# Mutating a nanobody against a DUF4398 domain-containing protein

The target is a DUF4398 domain-containing protein from Gammaproteobacteria.

Target sequence: MFNRGFLFSLIFLVSCQMSPPIQEMSDARQAILVAQESGAGNKSTPDIIAAESYLKMAERGLKAGYYSQARNNAIKAKEKALQSLLTLEKIGKEH

Starting nanobody, numbered sequentially along the chain: QVQLQESGGGLVQPGGSLRLSCAASGFSVFIYPVGWFRQAPGKEREFVAASRRVSDRTNYADSVKGRFTISTDNAKNTVYLQMNSLNSGDTAVYYCAATRRLLSDLTRPENYDYWGQGTQVTVSS

Predicted structure:
């Protein structure tokens, strides 16, 4: 037994989930590329490995239409890639 | 809060040299792109040089290649522009600019989020 108010609320939530995380995915890919170019991946840094794993999960979520999940994983991927770059900066300052 | 402060401008004779400095706070000059732009009176702001130091990427405008060198001191969080063989066409206000966008066209001023106040370079005749 559905009332109109419940159905409208459900449609609104689905509409928010239908927004693909295009910018978040792009930001994550860019941060990972820079981390790889800089050599963070050469050391198999845990942060760059985690970044790549989160990006793969974001890509799977995107294919499955789980856009909130894909967005969150893309943000985490970017954060881990940036952490790997901060680690390189810290090592360089200590030398 | 990101701040950029240029220094090192002045009056120089043709063929002379200057080194500009851009001291940054609240912003890593190692990780994020930093660029130099200049604006002569009555002209549009133009690209001079930029770098993303963490990946050893540099770009120079054709008009300054071989004469200008961008470099970075990570310990001081400072970017330099060494300007050699200066001529009257180099007379301008020089601006340091920075962005948190890691992969953007570094030659375009609209891609930069933070700007210094500028430092005047004058090449006397």

Nothing here is measured in a lab: all structures and effects on binding are computed predictions.

## Trial 1: Isoleucine in place of Leu102, phenylalanine in place of Leu103

Both leucines sit in the binder's CDR3 loop. Leu102 rests on target Ala31 and Val34, while Leu103 covers target Gln30, Leu33 and Val34 and hydrogen-bonds to Gln30 through its backbone.

The pair is predicted to be strongly affinity-reducing, so the starting design remains the baseline. No reliable complex emerges. Branching near the backbone or a bulky ring may fit this helical surface poorly.

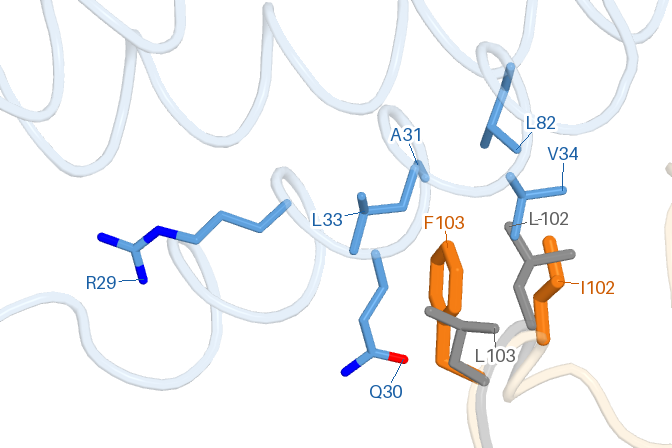
Binder Ile102 and Phe103 on the earlier pose near target Gln30 and Val34, with old side chains gray, new ones orange and target residues blue. Throughout, dashed lines are the polar contacts of just the one model drawn; the text goes by what most predictions agree on, which may be fewer bonds.

## Trial 2: Glutamate in place of Ser28

Ser28, in CDR1, hydrogen-bonds to target Glu89. The glutamate variant is modelled as engaging the target far less strongly than the baseline. Its placement is uncertain, but repulsion between neighbouring negative charges is a likely cause.

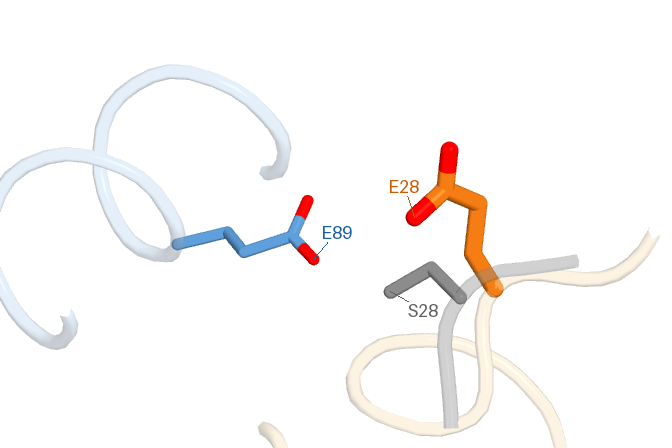
Glutamate in place of Ser28, beside target Glu89.

## Trial 3: Tyrosine in place of Ser55

Ser55, in CDR2, lies against target Glu37. The short version for tyrosine: likely no change in predicted binding, and the baseline stays. The binder sits differently, with Tyr55 on target Leu82, perhaps exchanging one arrangement for a comparable one.

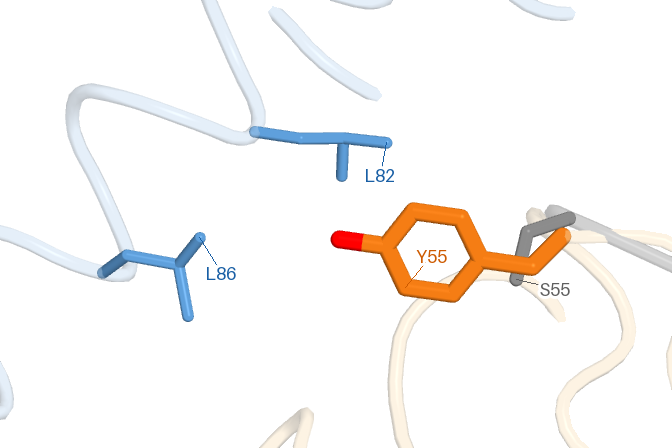
Tyrosine in place of Ser55 near target Leu82 and Leu86, with the old binder overlaid on the new pose.

## Trial 4: Leucines in place of Arg52 and Ser55

In CDR2, Arg52 touches target Val34 and forms a salt bridge with Glu37, which binder Ser55 also contacts. My reading of the prediction is that the leucines weaken binding greatly. The variant finds no convincing position, possibly because both mutations remove polar groups beside an acid.

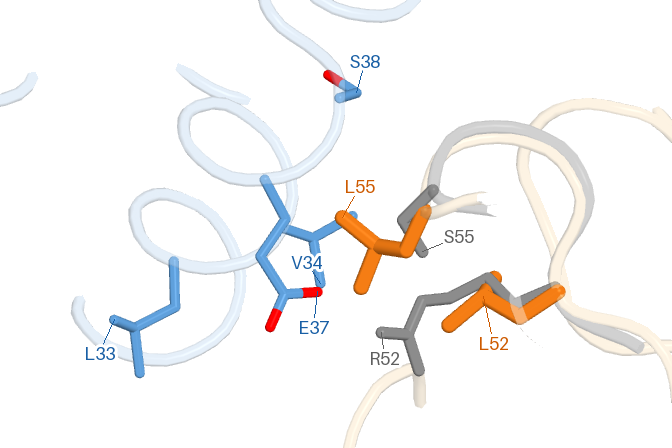
Binder Leu52 and Leu55 on the earlier pose, near target Val34 and Glu37.

## Trial 5: Leucine in place of Arg52

Here the arginine that pairs with target Glu37 changes alone. With leucine in place, the binder is predicted to underperform the baseline badly, and its docking is unresolved. This mutation is therefore enough for a large loss, perhaps through missing charge or hydrogen bonds.

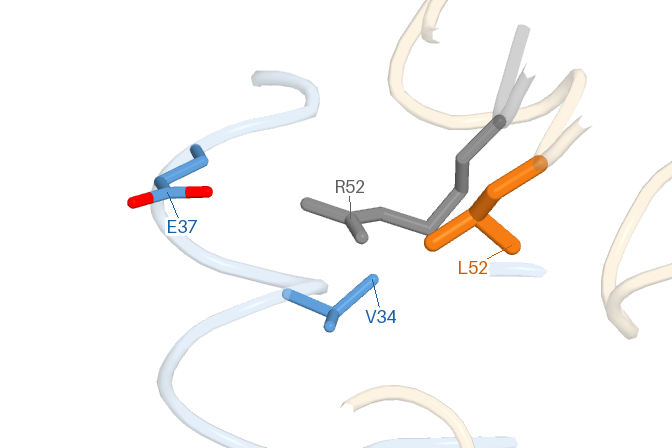
Leucine in place of Arg52, near target Val34 and Glu37.

## Trial 6: Lysine in place of Arg52

Lysine carries the same charge that Arg52 offers target Glu37. This variant is expected to engage the target much less strongly than the baseline. Again there is no dependable complex, suggesting that arginine's reach or flat guanidinium group matters beyond charge.

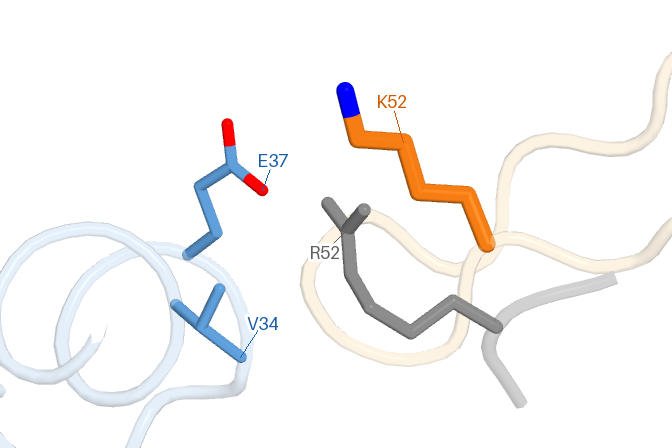
Lysine in place of Arg52 on the earlier pose, near target Val34 and Glu37.

## Trial 7: Arginine in place of Ser55

The small serine against target Glu37 becomes long and positive. In short, the prediction is better binding, and this becomes the baseline.

Arg55 forms a salt bridge with target Glu37. Binder Arg53 and Val54 gain contact with target Val34, and Val54 also meets Glu37. Meanwhile, binder Arg52 loses its contacts and Leu103 its backbone hydrogen bond. The new charge pair and packing plausibly outweigh those losses.

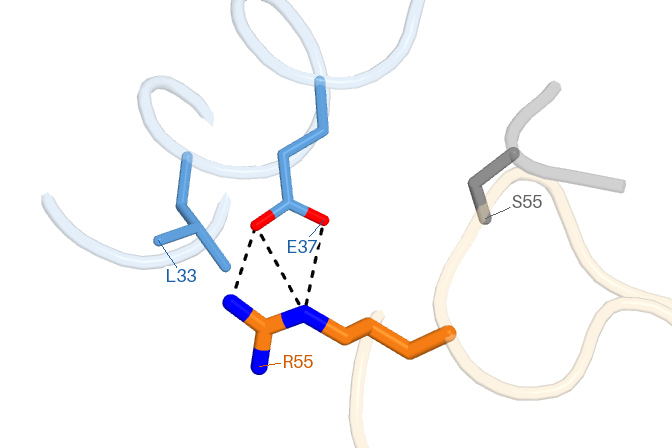
Arginine in place of Ser55 near target Leu33 and Glu37, with the old binder overlaid on the new pose.

## Trial 8: Glycine in place of Arg53, leucine in place of Arg55

In CDR2, Arg53 leans on target Val34 and Ser38, and Arg55 pairs with target Glu37. The computed verdict is strongly affinity-reducing, with no trustworthy placement. Lost packing, the lost salt bridge or a floppier loop could each contribute.

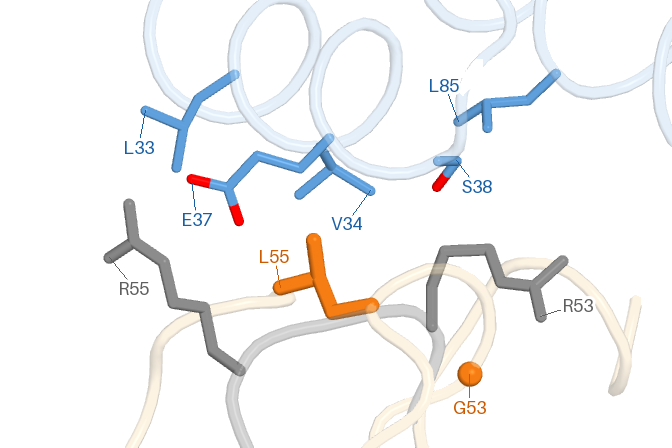
Binder Gly53 and Leu55 on the earlier pose, near target Val34, Glu37 and Ser38.

## Trial 9: Alanine in place of Ser28, valine in place of Phe30

In CDR1, Ser28 hydrogen-bonds to target Glu89, and Phe30 lies across target Leu88 and Glu89. The variant is predicted to engage less strongly than the baseline.

The binder shifts: Ala28 grazes target Gln30 and Val34, and Val30 meets target Asp27 and Gln30. The trimmed side chains may no longer anchor the loop at its former site.

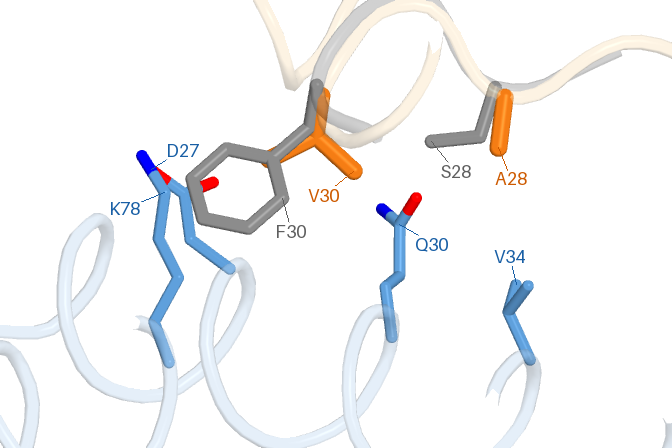
Binder Ala28 and Val30 near target Asp27, Gln30 and Val34, with the old binder overlaid on the new pose.

## Trial 10: Tryptophan in place of Phe30

This enlarges the ring lying on target Leu88 and Glu89. Going by the prediction, I expect tryptophan to weaken binding sharply. No clear binding mode appears; the double ring may be too large for the spot.

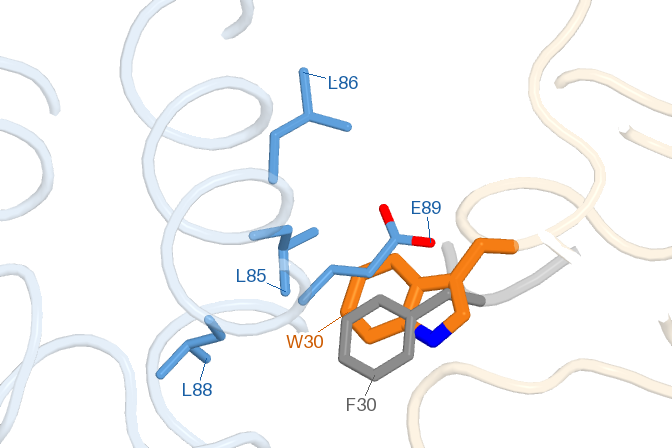
Tryptophan in place of Phe30, near target Leu85, Leu88 and Glu89.

## Trial 11: Arginine in place of Ser28

Ser28 still hydrogen-bonds to target Glu89. With arginine in place, the binder is predicted to outperform the baseline, and the mutation is carried forward alongside Arg55.

Arg28 makes a salt bridge with Glu89, which apparently outweighs the nearby positive charge of target Lys93. That fits glutamate's opposite result here.

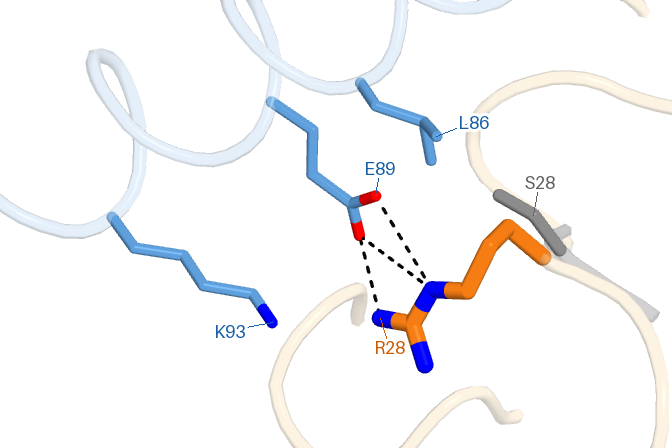
Arginine in place of Ser28, near target Glu89 and Lys93.

## Trial 12: Phenylalanine in place of Tyr32, leucine in place of Arg55

Tyr32, in CDR1, only brushes target Leu82. Arg55 touches target Leu33 and pairs with Glu37. The combination is computed to be severely affinity-reducing. Without a reliable structure or separate mutations, the lost hydroxyl and lost charge cannot be disentangled.

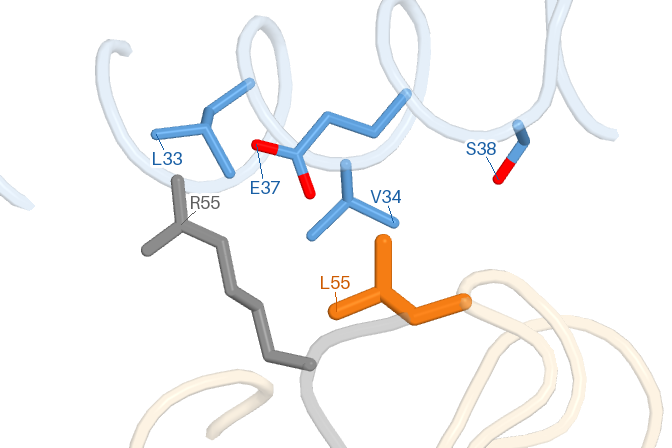
Leucine in place of Arg55 on the earlier pose, near target Leu33 and Glu37.

## Trial 13: Glycine in place of Tyr32, serine in place of Leu102

Tyr32 skims target Leu82, while Leu102 covers target Ala31 and Val34. The variant's modelled engagement is far weaker than the baseline's, and its position is unsettled. Removing these large side chains probably costs hydrophobic packing, loop support or both.

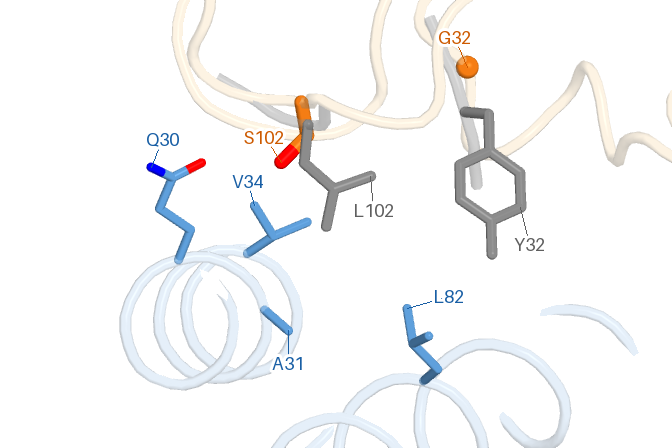
Binder Gly32 and Ser102 on the earlier pose, near target Ala31, Val34 and Leu82.

## Trial 14: Arginine in place of Ser104

Ser104, in CDR3, has no lasting contact with the target. The short version for arginine: worse predicted binding. Arg104 makes no stable contact either, although binder Arg101 gains a salt bridge with target Asp27. The contacts do not explain the decline.

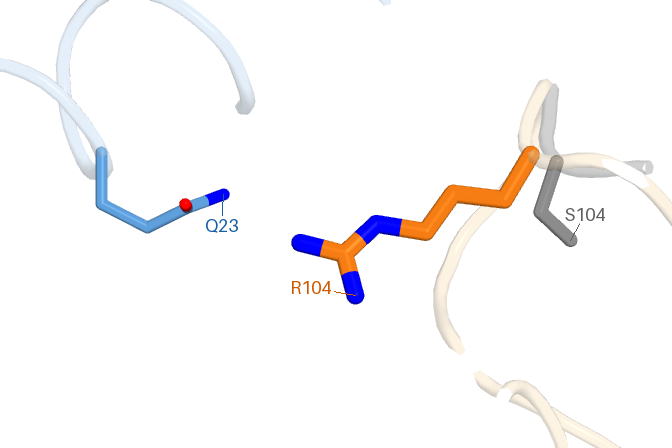
Arginine in place of Ser104, with target Gln23.

## Trial 15: Leucines in place of Arg55 and Arg100

Arg55 touches target Leu33 and pairs with Glu37, while Arg100, in CDR3, has no consistent target partner. I read the prediction as stronger binding, and both leucines join the baseline.

Leu55 settles against target Val34, Glu37 and Ser38, while Leu100 stays off the interface. Binder Leu103 gains contact with target Leu33. Binder Arg53 and Val54 leave target Val34, and Arg53 loses a hydrogen bond to target Ser38.

Nonpolar packing may substitute for the salt bridge. However, Leu55 also appears in three much poorer variants, so its companion mutation seems to matter, and neither leucine can take sole credit.

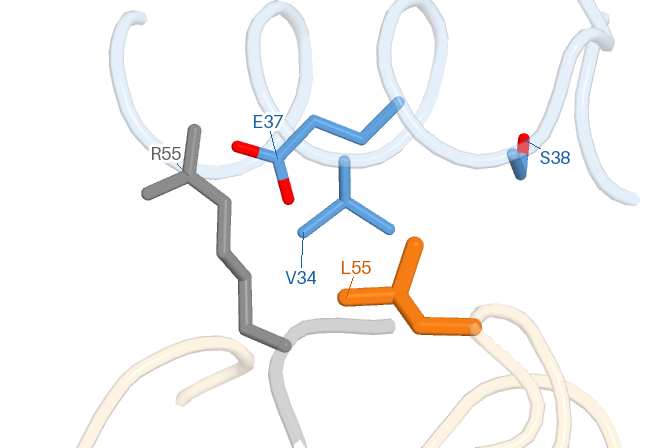
Leucine in place of Arg55 near target Val34, Glu37 and Ser38, with the old binder overlaid on the new pose.

## Trial 16: Asparagine in place of Thr99

Thr99, in CDR3, makes no persistent target contact. With asparagine there, the binder is expected to underperform the baseline.

Asn99 also stays off the target. Binder Arg57 gains a salt bridge with target Glu37, but Leu55 leaves target Val34, and Leu103 loses its packing and hydrogen bond with target Gln30. Threonine may help position the loop.

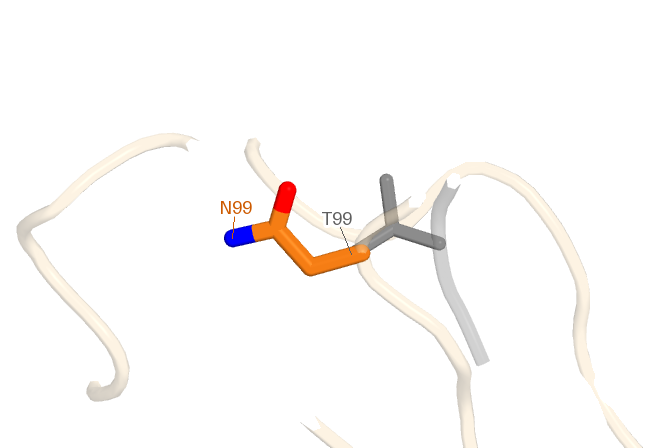
Asparagine in place of Thr99, with no target residue close enough to show.

## Trial 17: Tyrosine in place of Phe30, proline in place of Leu103

Phe30 rests on target Leu88 and Glu89. Leu103 covers target Gln30, Leu33 and Val34, with a backbone hydrogen bond to Gln30. The predicted effect is heavily affinity-reducing.

Tyr30 keeps only Glu89, and Pro103 disengages. Elsewhere, binder Tyr32 meets target Leu82, and Leu100 makes a backbone hydrogen bond to target Lys78. Proline constrains the backbone and lacks an amide hydrogen, making it a plausible culprit, though tyrosine may contribute.

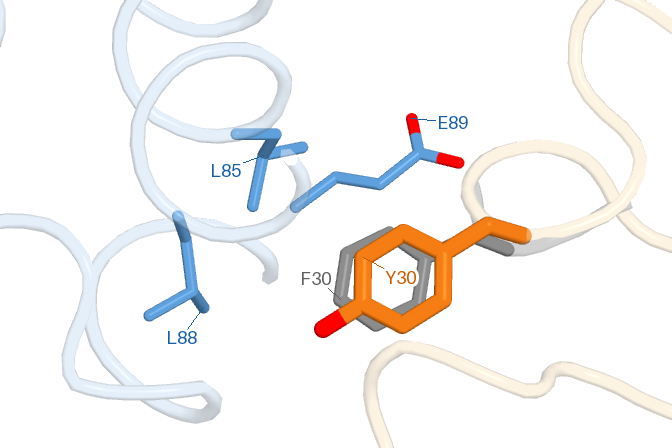
Tyrosine in place of Phe30, near target Leu85, Leu88 and Glu89.

## Trial 18: Valine in place of Leu102, isoleucine in place of Leu106

In CDR3, Leu102 sits on target Ala31 and Val34, while Leu106 has no regular target contact. The variant is computed to engage far less strongly than the baseline and cannot be placed reliably. Valine may be too short, but its effect is not isolated.

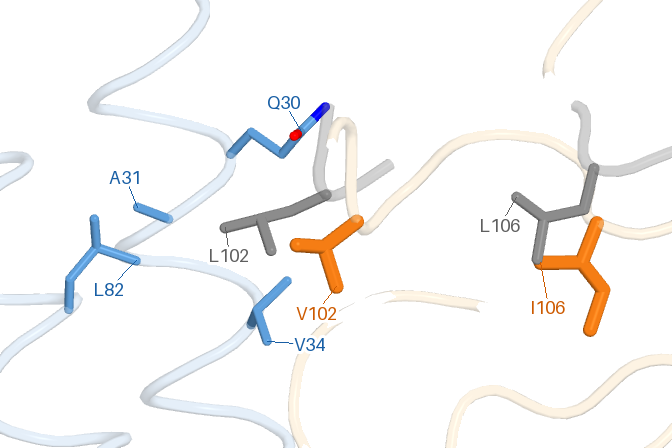
Binder Val102 and Ile106, with target Ala31 and Val34.

## Trial 19: Glutamine in place of Arg52

In this baseline, Arg52 no longer holds a target contact. In brief, glutamine means much worse predicted binding, with no well-defined complex. Direct contacts cannot explain this. Arginine may support the binder's loops, which would also fit the leucine and lysine results.

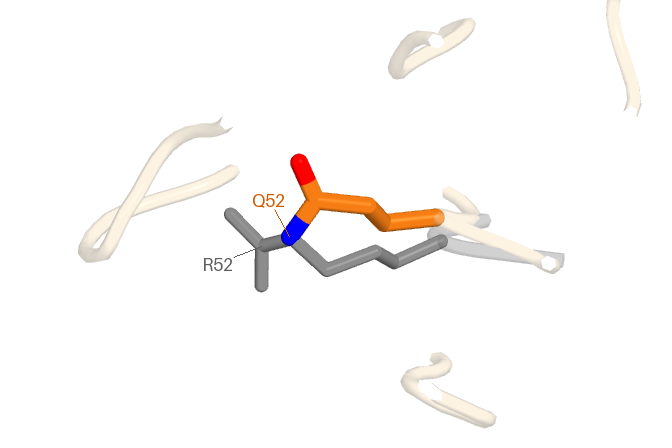
Glutamine in place of Arg52 on the earlier pose, with no target residue close enough to show.

## The best design

The best design comes from trial 15, with arginine in place of Ser28 and leucines in place of Ser55 and Arg100. It is predicted to bind far better than the start, with a confidently modelled interface.

Final sequence: QVQLQESGGGLVQPGGSLRLSCAASGFRVFIYPVGWFRQAPGKEREFVAASRRVLDRTNYADSVKGRFTISTDNAKNTVYLQMNSLNSGDTAVYYCAATLRLLSDLTRPENYDYWGQGTQVTVSS

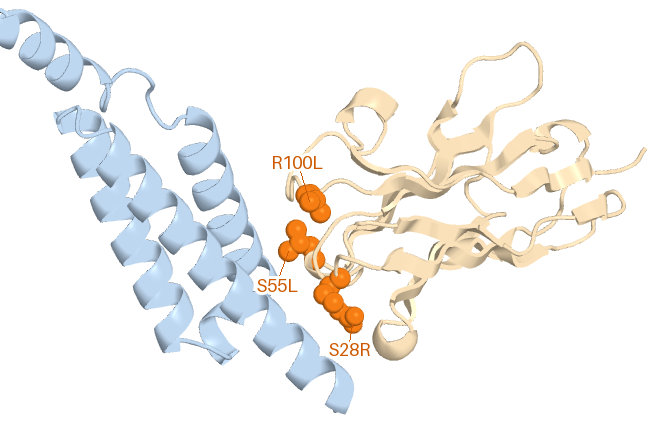
The final complex, with the target pale blue, the binder pale orange and side chains that differ from the start as orange spheres.

## What this target wants

The predictions favor mostly hydrophobic packing against the target's helices, plus a well-placed positive charge. In CDR1, that means arginine at 28 for target Glu89, phenylalanine at 30 for target Leu88 and Glu89, and the never-varied Ile31 for target Leu85 and Leu86. In CDR3, they favor leucines at 102 and 103, covering target Gln30, Ala31, Leu33 and Val34, with a backbone hydrogen bond to Gln30.

Binder position 55 depends on context: arginine pairs with target Glu37, while leucine is favored only alongside Leu100 among the combinations tried. Binder Arg52, Thr99 and Ser104 appear worth keeping despite lacking stable target contacts.

The predictions argue against an acid at binder position 28, tryptophan at 30 and every tested replacement of Arg52. They also disfavor all tested changes to Tyr32, Arg53, Leu102 and Leu103, although those come only from paired mutations.